# Designing an antibody Fv against a Tdi1 domain protein

Our target is a bacterial T6SS immunity protein Tdi1 C-terminal domain-containing protein.

Target sequence: MTLLEAVRNHWSWKGFEAVEILGFNSFGNLLVRSSSDQVWRIIPEELDARRVAGTLAEFESIRSDPEFLRDWDMAALLDVARTTLGPLSGGQFYCLEFPAVLGGAYDASNLALIDSAELIESSGDMARQIDQLPDGTRVRLVD

Starting Fv, numbered sequentially along each chain: VH: EVKLLESGPGLVQPSQTLSLTCTVSGFPLALYEISWVRQPPGKGLEWIAAILLLNLKRYNSALKSRLSINRDTSKSQVFLKMNSLQTEDTAIYFCTRTSFLSNDEYWGPGTMVTVSS VL: DIQMTQSPPSLSASLGDKVTITCQASQDIGNYFAWYQQKPGKAPRQLIRYAGNVSLGTPSRFSGSGSGRDFSFSISNVASEDIASYYCLQFFRNQTFGAGTKLEIK

Predicted structure:
């Protein structure tokens, strides 16, 4: 399964139709162009997808913004991941074993290697499950 | 209400493969870790395997070569396979949803597996 | 996997006694450590997590302490309902139970 197929199959419930992967970081954050020319970010550790720009043209200025790049690069966690787990192989991402939105720590004790498609599939399914929960139930999950 | 229920074959012969199912209800399986723990008669607890979030898997190192854990979140089921059974694999097998981040811990009642020729 | 050496294997106590059970880990596990109670014929129950954090429904006479490699569990004012086996558990990596301690009342 390609990353684009994984996004289409497991993240389309967010209300966008992915047509192109524009890029990814080492933690499986994806930048995705939709059929309506929006740019979305898949954020596995937050179990969320967010619209970054209303058009690809708008995104071109955003992608060079130092604040965006600082958040996107995740440099401090990446250094920890490389030291703890070694370099990535093809078809892999680093991940938090327990997603941060559910209380997982951003440190070496909570890092793993994962198949790239598996991360996108599983995080999308988890995010869908959380979105379907009543608000009070969501608080208990992250408590 | 959170519930876990183990099911398995009861009696199996040495060298066969054990297949156990943990059926859960009252929570979305995709959001929780499930472990298997066994207890031979009159003996202590032994952790066997876990299926974590993101479908990550962990195994007891001594048993790892014989174990496989999987799940089907759409059916709310977790599966444990153990190959090459021997009589010392006779035990009660529990599935559990334990959490060390919260006070929520749930165990199934366990299922007895007897390995005998 | 990390080995857990639990002592003693059995205890005999009078009602009202204070008892202490210990576990030693084969490596530093921080506070990724828990205590479990198992009554005859029943599934185990978590009493304490993160070495000293009392879990829901655990009586206040139960306590735990320690970090790193050395951990202890105490029951003050032992009661008849405390007749059980007690197990330590490390959850730093793959989980490992201690061998257990059987508590009996004289």
């Amino acid at each position: 399964m390609t990353l684009l197929e994984a996004v289409r199959n497991h993240w389309s419930w967010k209300g966008f139709e992915a047509v192109e992967i524009l890029g990814f970081n080492s933690f499986g954050n994806l930048l995705v162009r939709s059929s309506s020319d929006q740019v979305w970010r898949i954020i596995p550790e937050e179990l969320d997808a967010r619209r970054v720009a209303g058009t690809l043209a708008e995104f071109e200025s955003i992608r060079s913004d130092p604040e965006f790049l600082r958040d996107w690069d995740m440099a401090a966690l990446l250094d920890v991941a490389r030291t703890t787990l070694g370099p990535l192989s093809g078809g892999q991402f680093y991940c938090l074993e327990f997603p941060a939105v559910l209380g997982g720590a951003y440190d070496a004790s909570n890092l793993a290697l994962i198949d790239s498609a598996e991360l996108i599939e599983s995080s999308g399914d988890m995010a869908r499950q959380i979105d379907q929960l009543p608000d009070g139930t969501r608080v208990r999950l992250v408590d | 209400e959170v519930k876990l229920l183990e099911s398995g074959p009861g009696l199996v012969q040495p060298s066969q493969t054990l297949s156990l199912t943990c059926t859960v209800s009252g929570f979305p399986l995709a959001l929780y870790e499930i472990s298997w723990v066994r207890q031979p008669p009159g003996k202590g607890l032994e952790w066997i395997a876990a299926i974590l979030l993101l479908n990550l898997k962990r195994y007891n190192s001594a048993l790892k070569s014989r174990l496989s854990i999987n799940r089907d979140t759409s059916k709310s089921q977790v599966f444990l396979k153990m190959n090459s059974l021997q009589t010392e694999d006779t035990a009660i097998y529990f599935c559990t949803r334990t959490s060390f981040l919260s006070n929520d811990e749930y165990w199934g009642p366990g299922t007895m597996v007897t390995v005998s020729s | 996997d990390i080995q857990m050496t639990q002592s003693p294997p059995s205890l005999s106590a009078s009602l009202g006694d204070k008892v202490t059970i210990t576990c030693q880990a084969s490596q530093d596990i921080g506070n990724y450590f828990a205590w479990y109670q198992q009554k005859p014929g029943k599934a185990p129950r978590q009493l304490i997590r993160y070495a000293g954090n009392v879990s829901l429904g655990t009586p206040s006479r139960f306590s735990g302490s320690g970090s790193g490699r050395d951990f202890s569990f105490s029951i003050s004012n032992v009661a008849s309902e405390d007749i059980a086996s007690y197990y330590c558990l490390q959850f730093f990596r793959n989980q490992t139970f201690g061998a257990g301690t059987k508590l009996e009342i004289k």

Every structure and outcome here comes from computation, not from experiment.

## Step 1: Heavy L31R and L54I

We begin with heavy L31R and L54I, which score far below the starting design. Heavy L31 originally rests against target M126, Q129 and I130, and heavy L54 against target C95, L119, S122, S123 and M126. The variant cannot be placed reliably, so we can only infer that a charge, a β-branched side chain or both suit these largely nonpolar surfaces poorly.

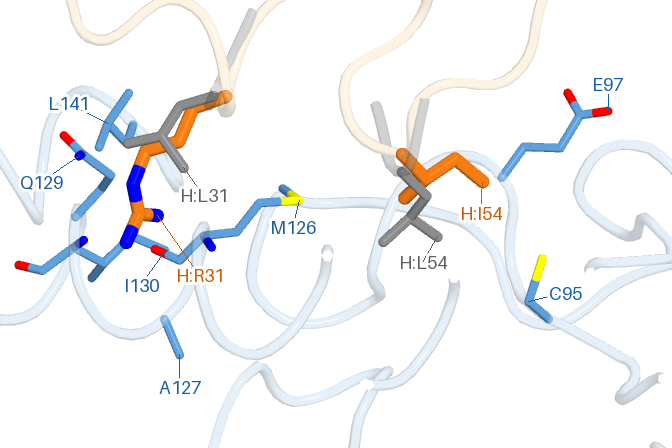
Heavy L31R and L54I are overlaid on the earlier pose, old side chains gray and new ones orange, with target residues including C95, M126 and I130 in blue. These views use one predicted model apiece and draw its polar contacts as dashes; the text follows the consensus of the predictions, so the two can differ.

## Step 2: Heavy A30W and L53Y

With heavy A30W and L53Y, the Fv is predicted to bind much more weakly. Where alanine only grazes the target, tryptophan covers M126, Q129 and I130 and hydrogen bonds to Q129. The tyrosine adds target E97. But heavy L31 trades target Q129 and I130 for L141, which heavy Y32 loses, so the added bulk may displace useful neighbors.

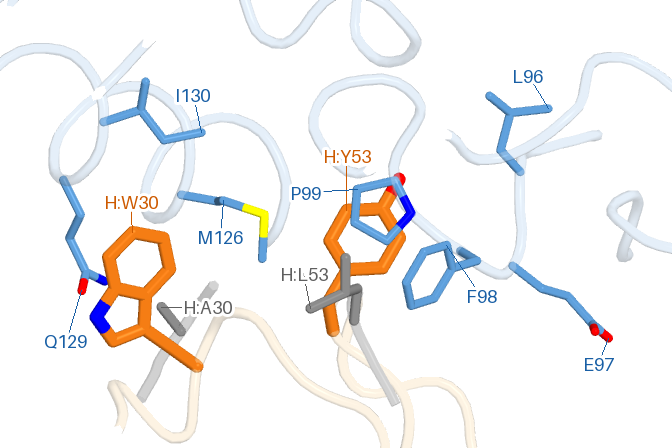
Heavy A30W and L53Y appear with target F98, M126 and Q129.

## Step 3: Heavy Y32F and L54I

Pairing heavy Y32F with L54I is predicted to be very harmful. The original tyrosine touches target L141, but we have no trustworthy pose for the variant. Seeing this twice with L54I casts suspicion on isoleucine's branch near the backbone, although that mutation is never tested alone.

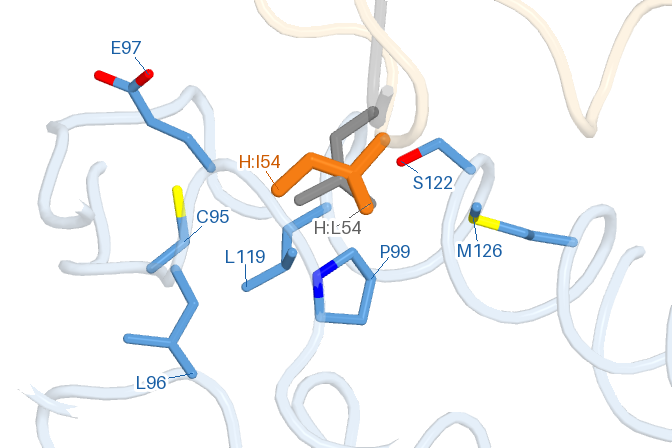
Heavy L54I is shown among target C95, L119, S122 and M126.

## Step 4: Heavy P28L and L53F

Heavy P28L and L53F together score below the start. The new leucine makes fuller contact with target L133, while the phenylalanine keeps target F98, P99 and M126 and adds L102. Heavy L31 loses target Q129, but contacts are mostly gained and do not readily explain the decline.

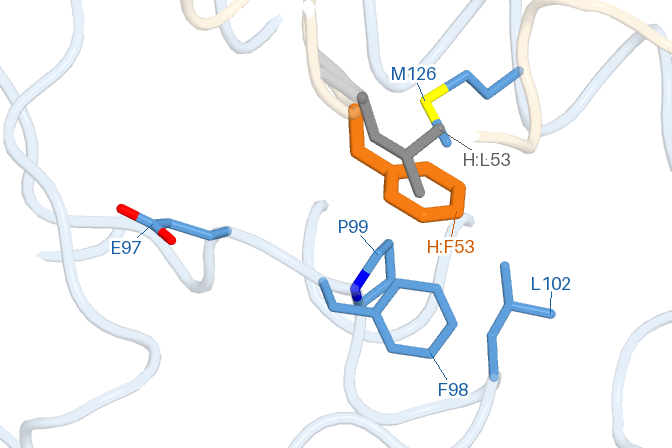
Heavy L53F sits beside target F98, P99, L102 and M126.

## Step 5: Heavy L31F and L54Y

Next come heavy L31F and L54Y, and we expect a stronger binder. In CDR-H1, phenylalanine keeps target M126, Q129 and I130. In CDR-H2, tyrosine exchanges target C95 for P99 and I114 while retaining L119, S122, S123 and M126. Broad rings plausibly cover this helical surface better than leucines, though we cannot divide the credit. We carry both forward in the best design so far.

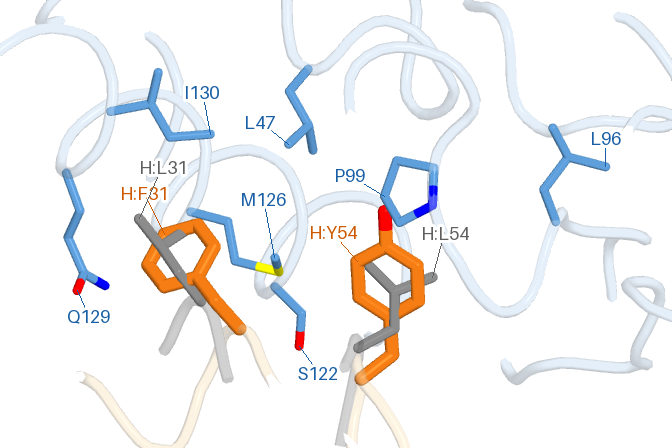
Heavy L31F and L54Y are drawn with target P99, S122, M126 and I130.

## Step 6: Heavy L53P and N103R

Heavy L53P with N103R is predicted to be harmless, scoring about level with the best design so far. Proline keeps target F98 but gives up P99 and M126. Heavy E33 and L52 now reach target F98, perhaps compensating, while heavy position 103 has no lasting contact before or after. We keep neither mutation.

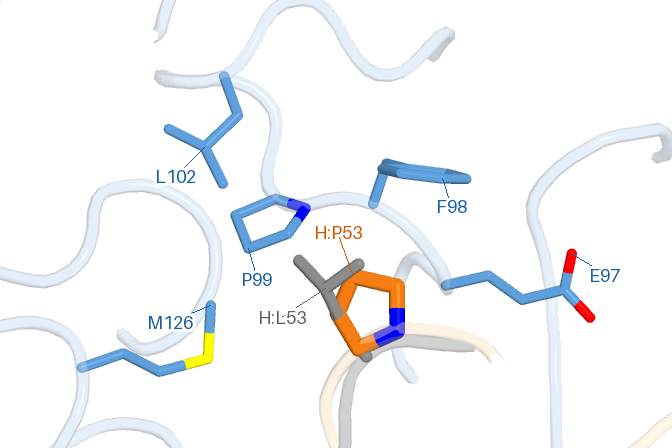
Heavy L53P appears near target F98, P99 and M126.

## Step 7: Heavy R58L and light Y32V

Combining heavy R58L with light Y32V gives much weaker predicted binding. The arginine forms a salt bridge with target E97 and a hydrogen bond to the S109 backbone, and the tyrosine hydrogen bonds to target D107 and S109. Neither nonpolar replacement can supply those bonds or stays in contact, which probably accounts for the drop.

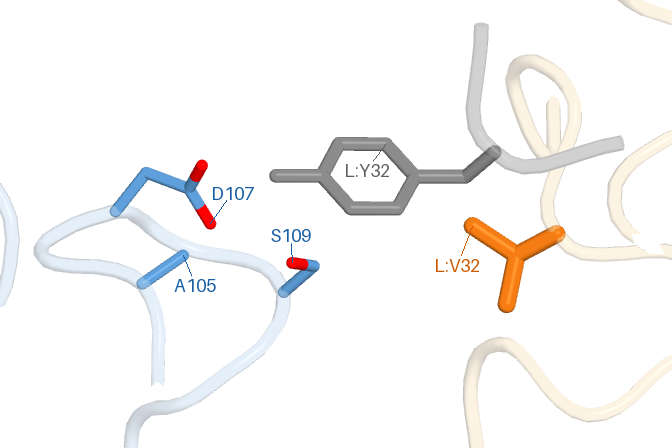
Light Y32V is shown with target A105, D107 and S109.

## Step 8: Heavy F31I and R58P

Heavy F31I and R58P score far below the best design so far. Isoleucine holds target M126 and I130 but loses Q129, and proline removes the salt bridge to target E97. Heavy Y54 also changes partners, leaving target I114 and S122. This second replacement of heavy R58 suggests that its charge matters, although proline could also strain the backbone.

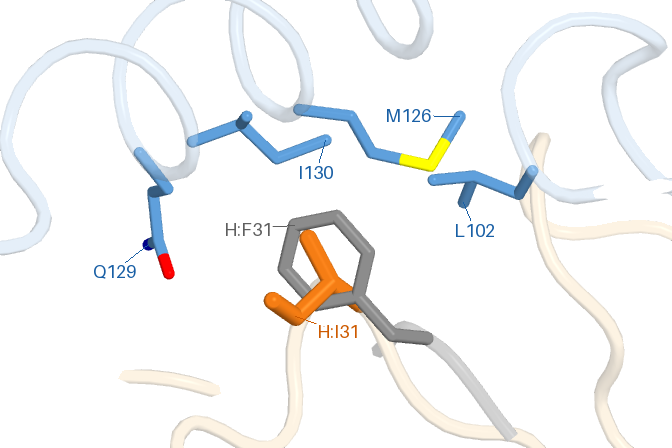
Heavy F31I is seen alongside target M126, Q129 and I130.

## Step 9: Heavy E33M and F100A

Now take heavy E33M and F100A, a pair predicted to be helpful. Neither original residue engages the target steadily. Afterward, methionine brushes target F98, and alanine in CDR-H3 nestles against target F98 and G103. Heavy F31 gains target L102, though heavy L101 lets go of target F98. Removing charge and bulk may let this hydrophobic target loop settle closer. Both mutations join the best design so far.

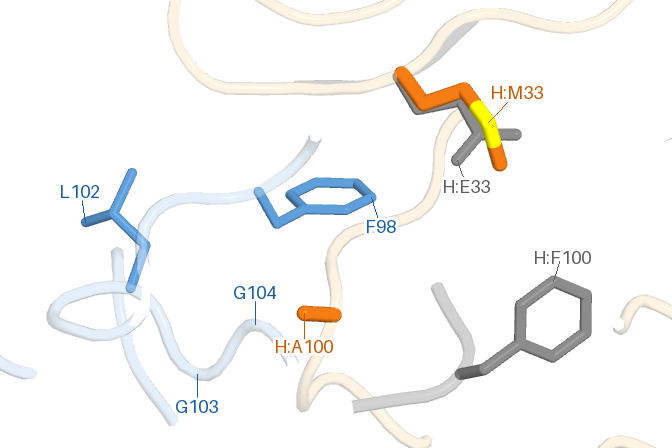
Heavy E33M and F100A appear by target F98, L102 and G103, with the old binder overlaid on the new pose.

## Step 10: Heavy P28L and Y32F

Heavy P28L and Y32F leave predicted binding about the same. Leucine meets target L141 more fully than proline does, and phenylalanine preserves the tyrosine's contact with that residue. The hydroxyl therefore looks dispensable here, but neither mutation is carried forward.

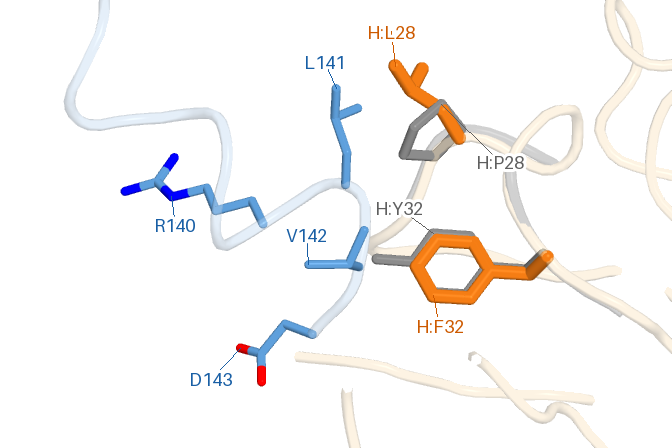
Heavy P28L and Y32F are drawn beside target R140, L141 and V142.

## Step 11: Heavy F31L and light F92Y

The variant with heavy F31L and light F92Y is expected to be a weaker binder. Returning to leucine keeps target M126 and I130 but gives up L102 and Q129. In CDR-L3, tyrosine retains target S109 and loses A108. Both sites shed contacts, so either could be responsible.

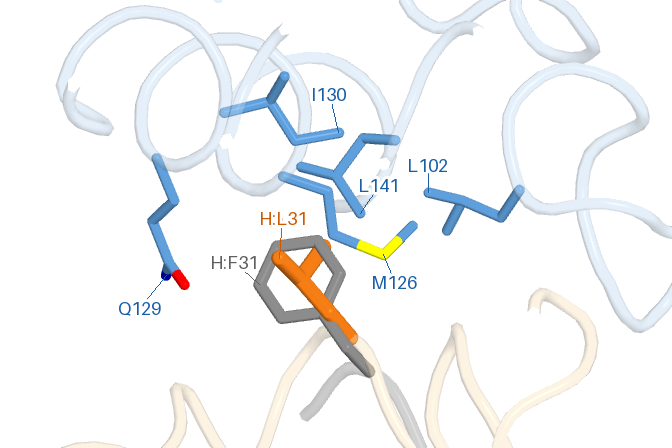
Heavy F31L is shown with target L102, M126, Q129 and I130.

## Step 12: Heavy F27I and F31L

Heavy F27I plus F31L is predicted to bind far more weakly. This time leucine touches target M126 and L141, losing L102, Q129 and I130. Heavy position 27 has no persistent target contact in either form, so any effect there is probably indirect, perhaps through the shape of CDR-H1.

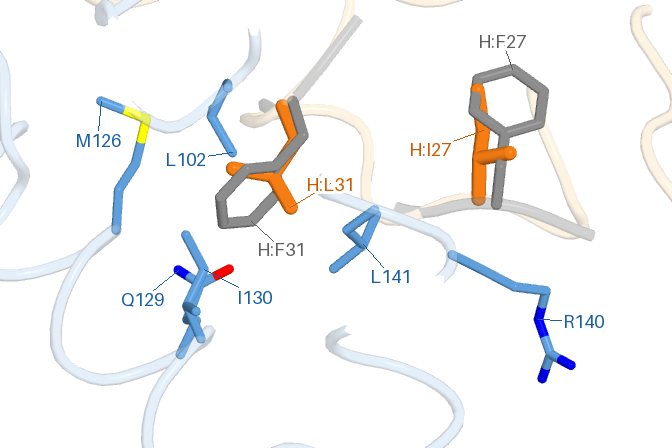
Heavy F27I and F31L appear with target M126, I130 and L141.

## Step 13: Heavy Y54T and L101Y

Introducing heavy Y54T and L101Y is predicted to be very harmful. Beforehand, heavy Y54 spans a broad target patch including P99, I114 and M126, and heavy L101 touches target G103 and V142. The new arrangement is too uncertain to read. Threonine, being small, polar and β-branched, may fill that patch poorly, but the larger ring at heavy 101 could also interfere.

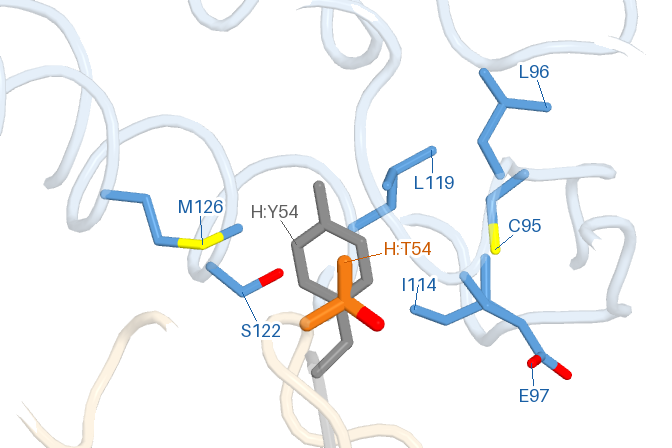
Heavy Y54T is set among target I114, L119, S122 and M126.

## Step 14: Heavy L53I and light R93K

With heavy L53I and light R93K, the Fv scores below the best design so far. Isoleucine keeps leucine's partners. Lysine gains a salt bridge to target E97 and contact with S109, keeping the hydrogen bond to the L111 backbone but losing the one to A108. Heavy F31 also loses target L102. Arginine's ability to bridge backbone groups may be worth more than another charge pair.

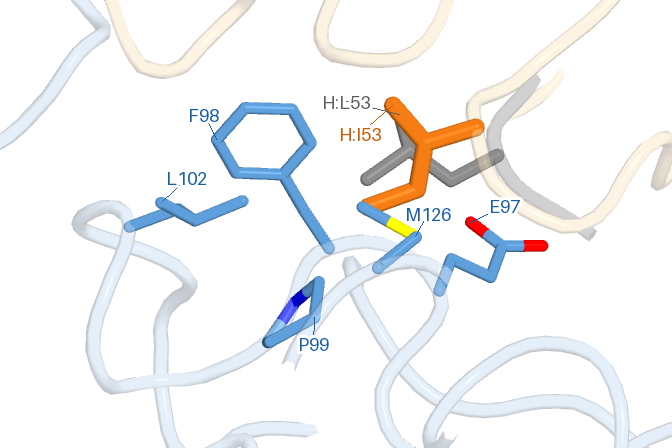
Heavy L53I lies next to target F98, P99 and M126.

## Step 15: Heavy A100W and light Y32N

Heavy A100W and light Y32N are expected to make a much weaker binder. Tryptophan touches target F98 but loses G103, consistent with limited room beside that loop. The shorter asparagine only skims target S109, forfeiting the tyrosine's hydrogen bonds to D107 and S109.

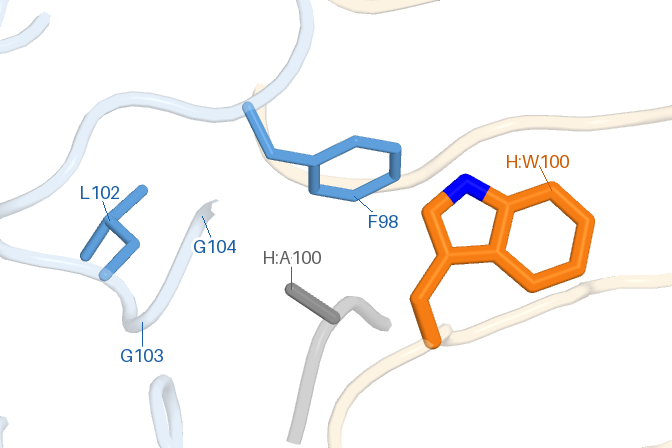
Heavy A100W is drawn with target F98, L102, G103 and G104.

## What this target wants from a binder

The best design overall comes from step 9. It carries heavy L31F, E33M, L54Y and F100A, and is predicted to bind far more tightly than the start, with a confidently modelled interface.

Final sequence: VH: EVKLLESGPGLVQPSQTLSLTCTVSGFPLAFYMISWVRQPPGKGLEWIAAILLYNLKRYNSALKSRLSINRDTSKSQVFLKMNSLQTEDTAIYFCTRTSALSNDEYWGPGTMVTVSS VL: DIQMTQSPPSLSASLGDKVTITCQASQDIGNYFAWYQQKPGKAPRQLIRYAGNVSLGTPSRFSGSGSGRDFSFSISNVASEDIASYYCLQFFRNQTFGAGTKLEIK

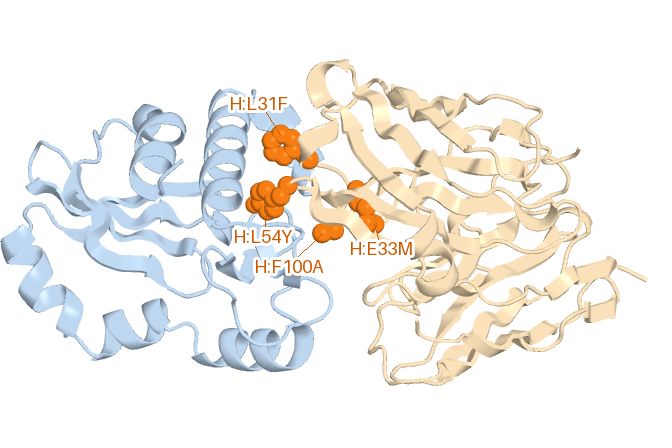
The whole final complex shows the target in pale blue, the binder in pale orange and the side chains changed from the start as orange spheres.

The predictions favor aromatic side chains around target M126, with phenylalanine at heavy 31 and tyrosine at heavy 54. Beside the target loop containing F98 and G103, they favor leucine at heavy 53 and the pairing of an uncharged methionine at heavy 33 with a small alanine at heavy 100.

They also favor keeping the polar contacts: heavy R58 with target E97, light Y32 with target D107 and S109, and light R93 with the target backbone at A108 and L111.

Because the mutations come in pairs, advice on any one position is an inference. Still, the predictions argue against β-branched residues at heavy 54, large rings at heavy 53 or 100, losing the ring at heavy 31, and stripping away those polar bonds. Extra contacts alone do not ensure tighter predicted binding, so check what each new side chain costs its neighbors.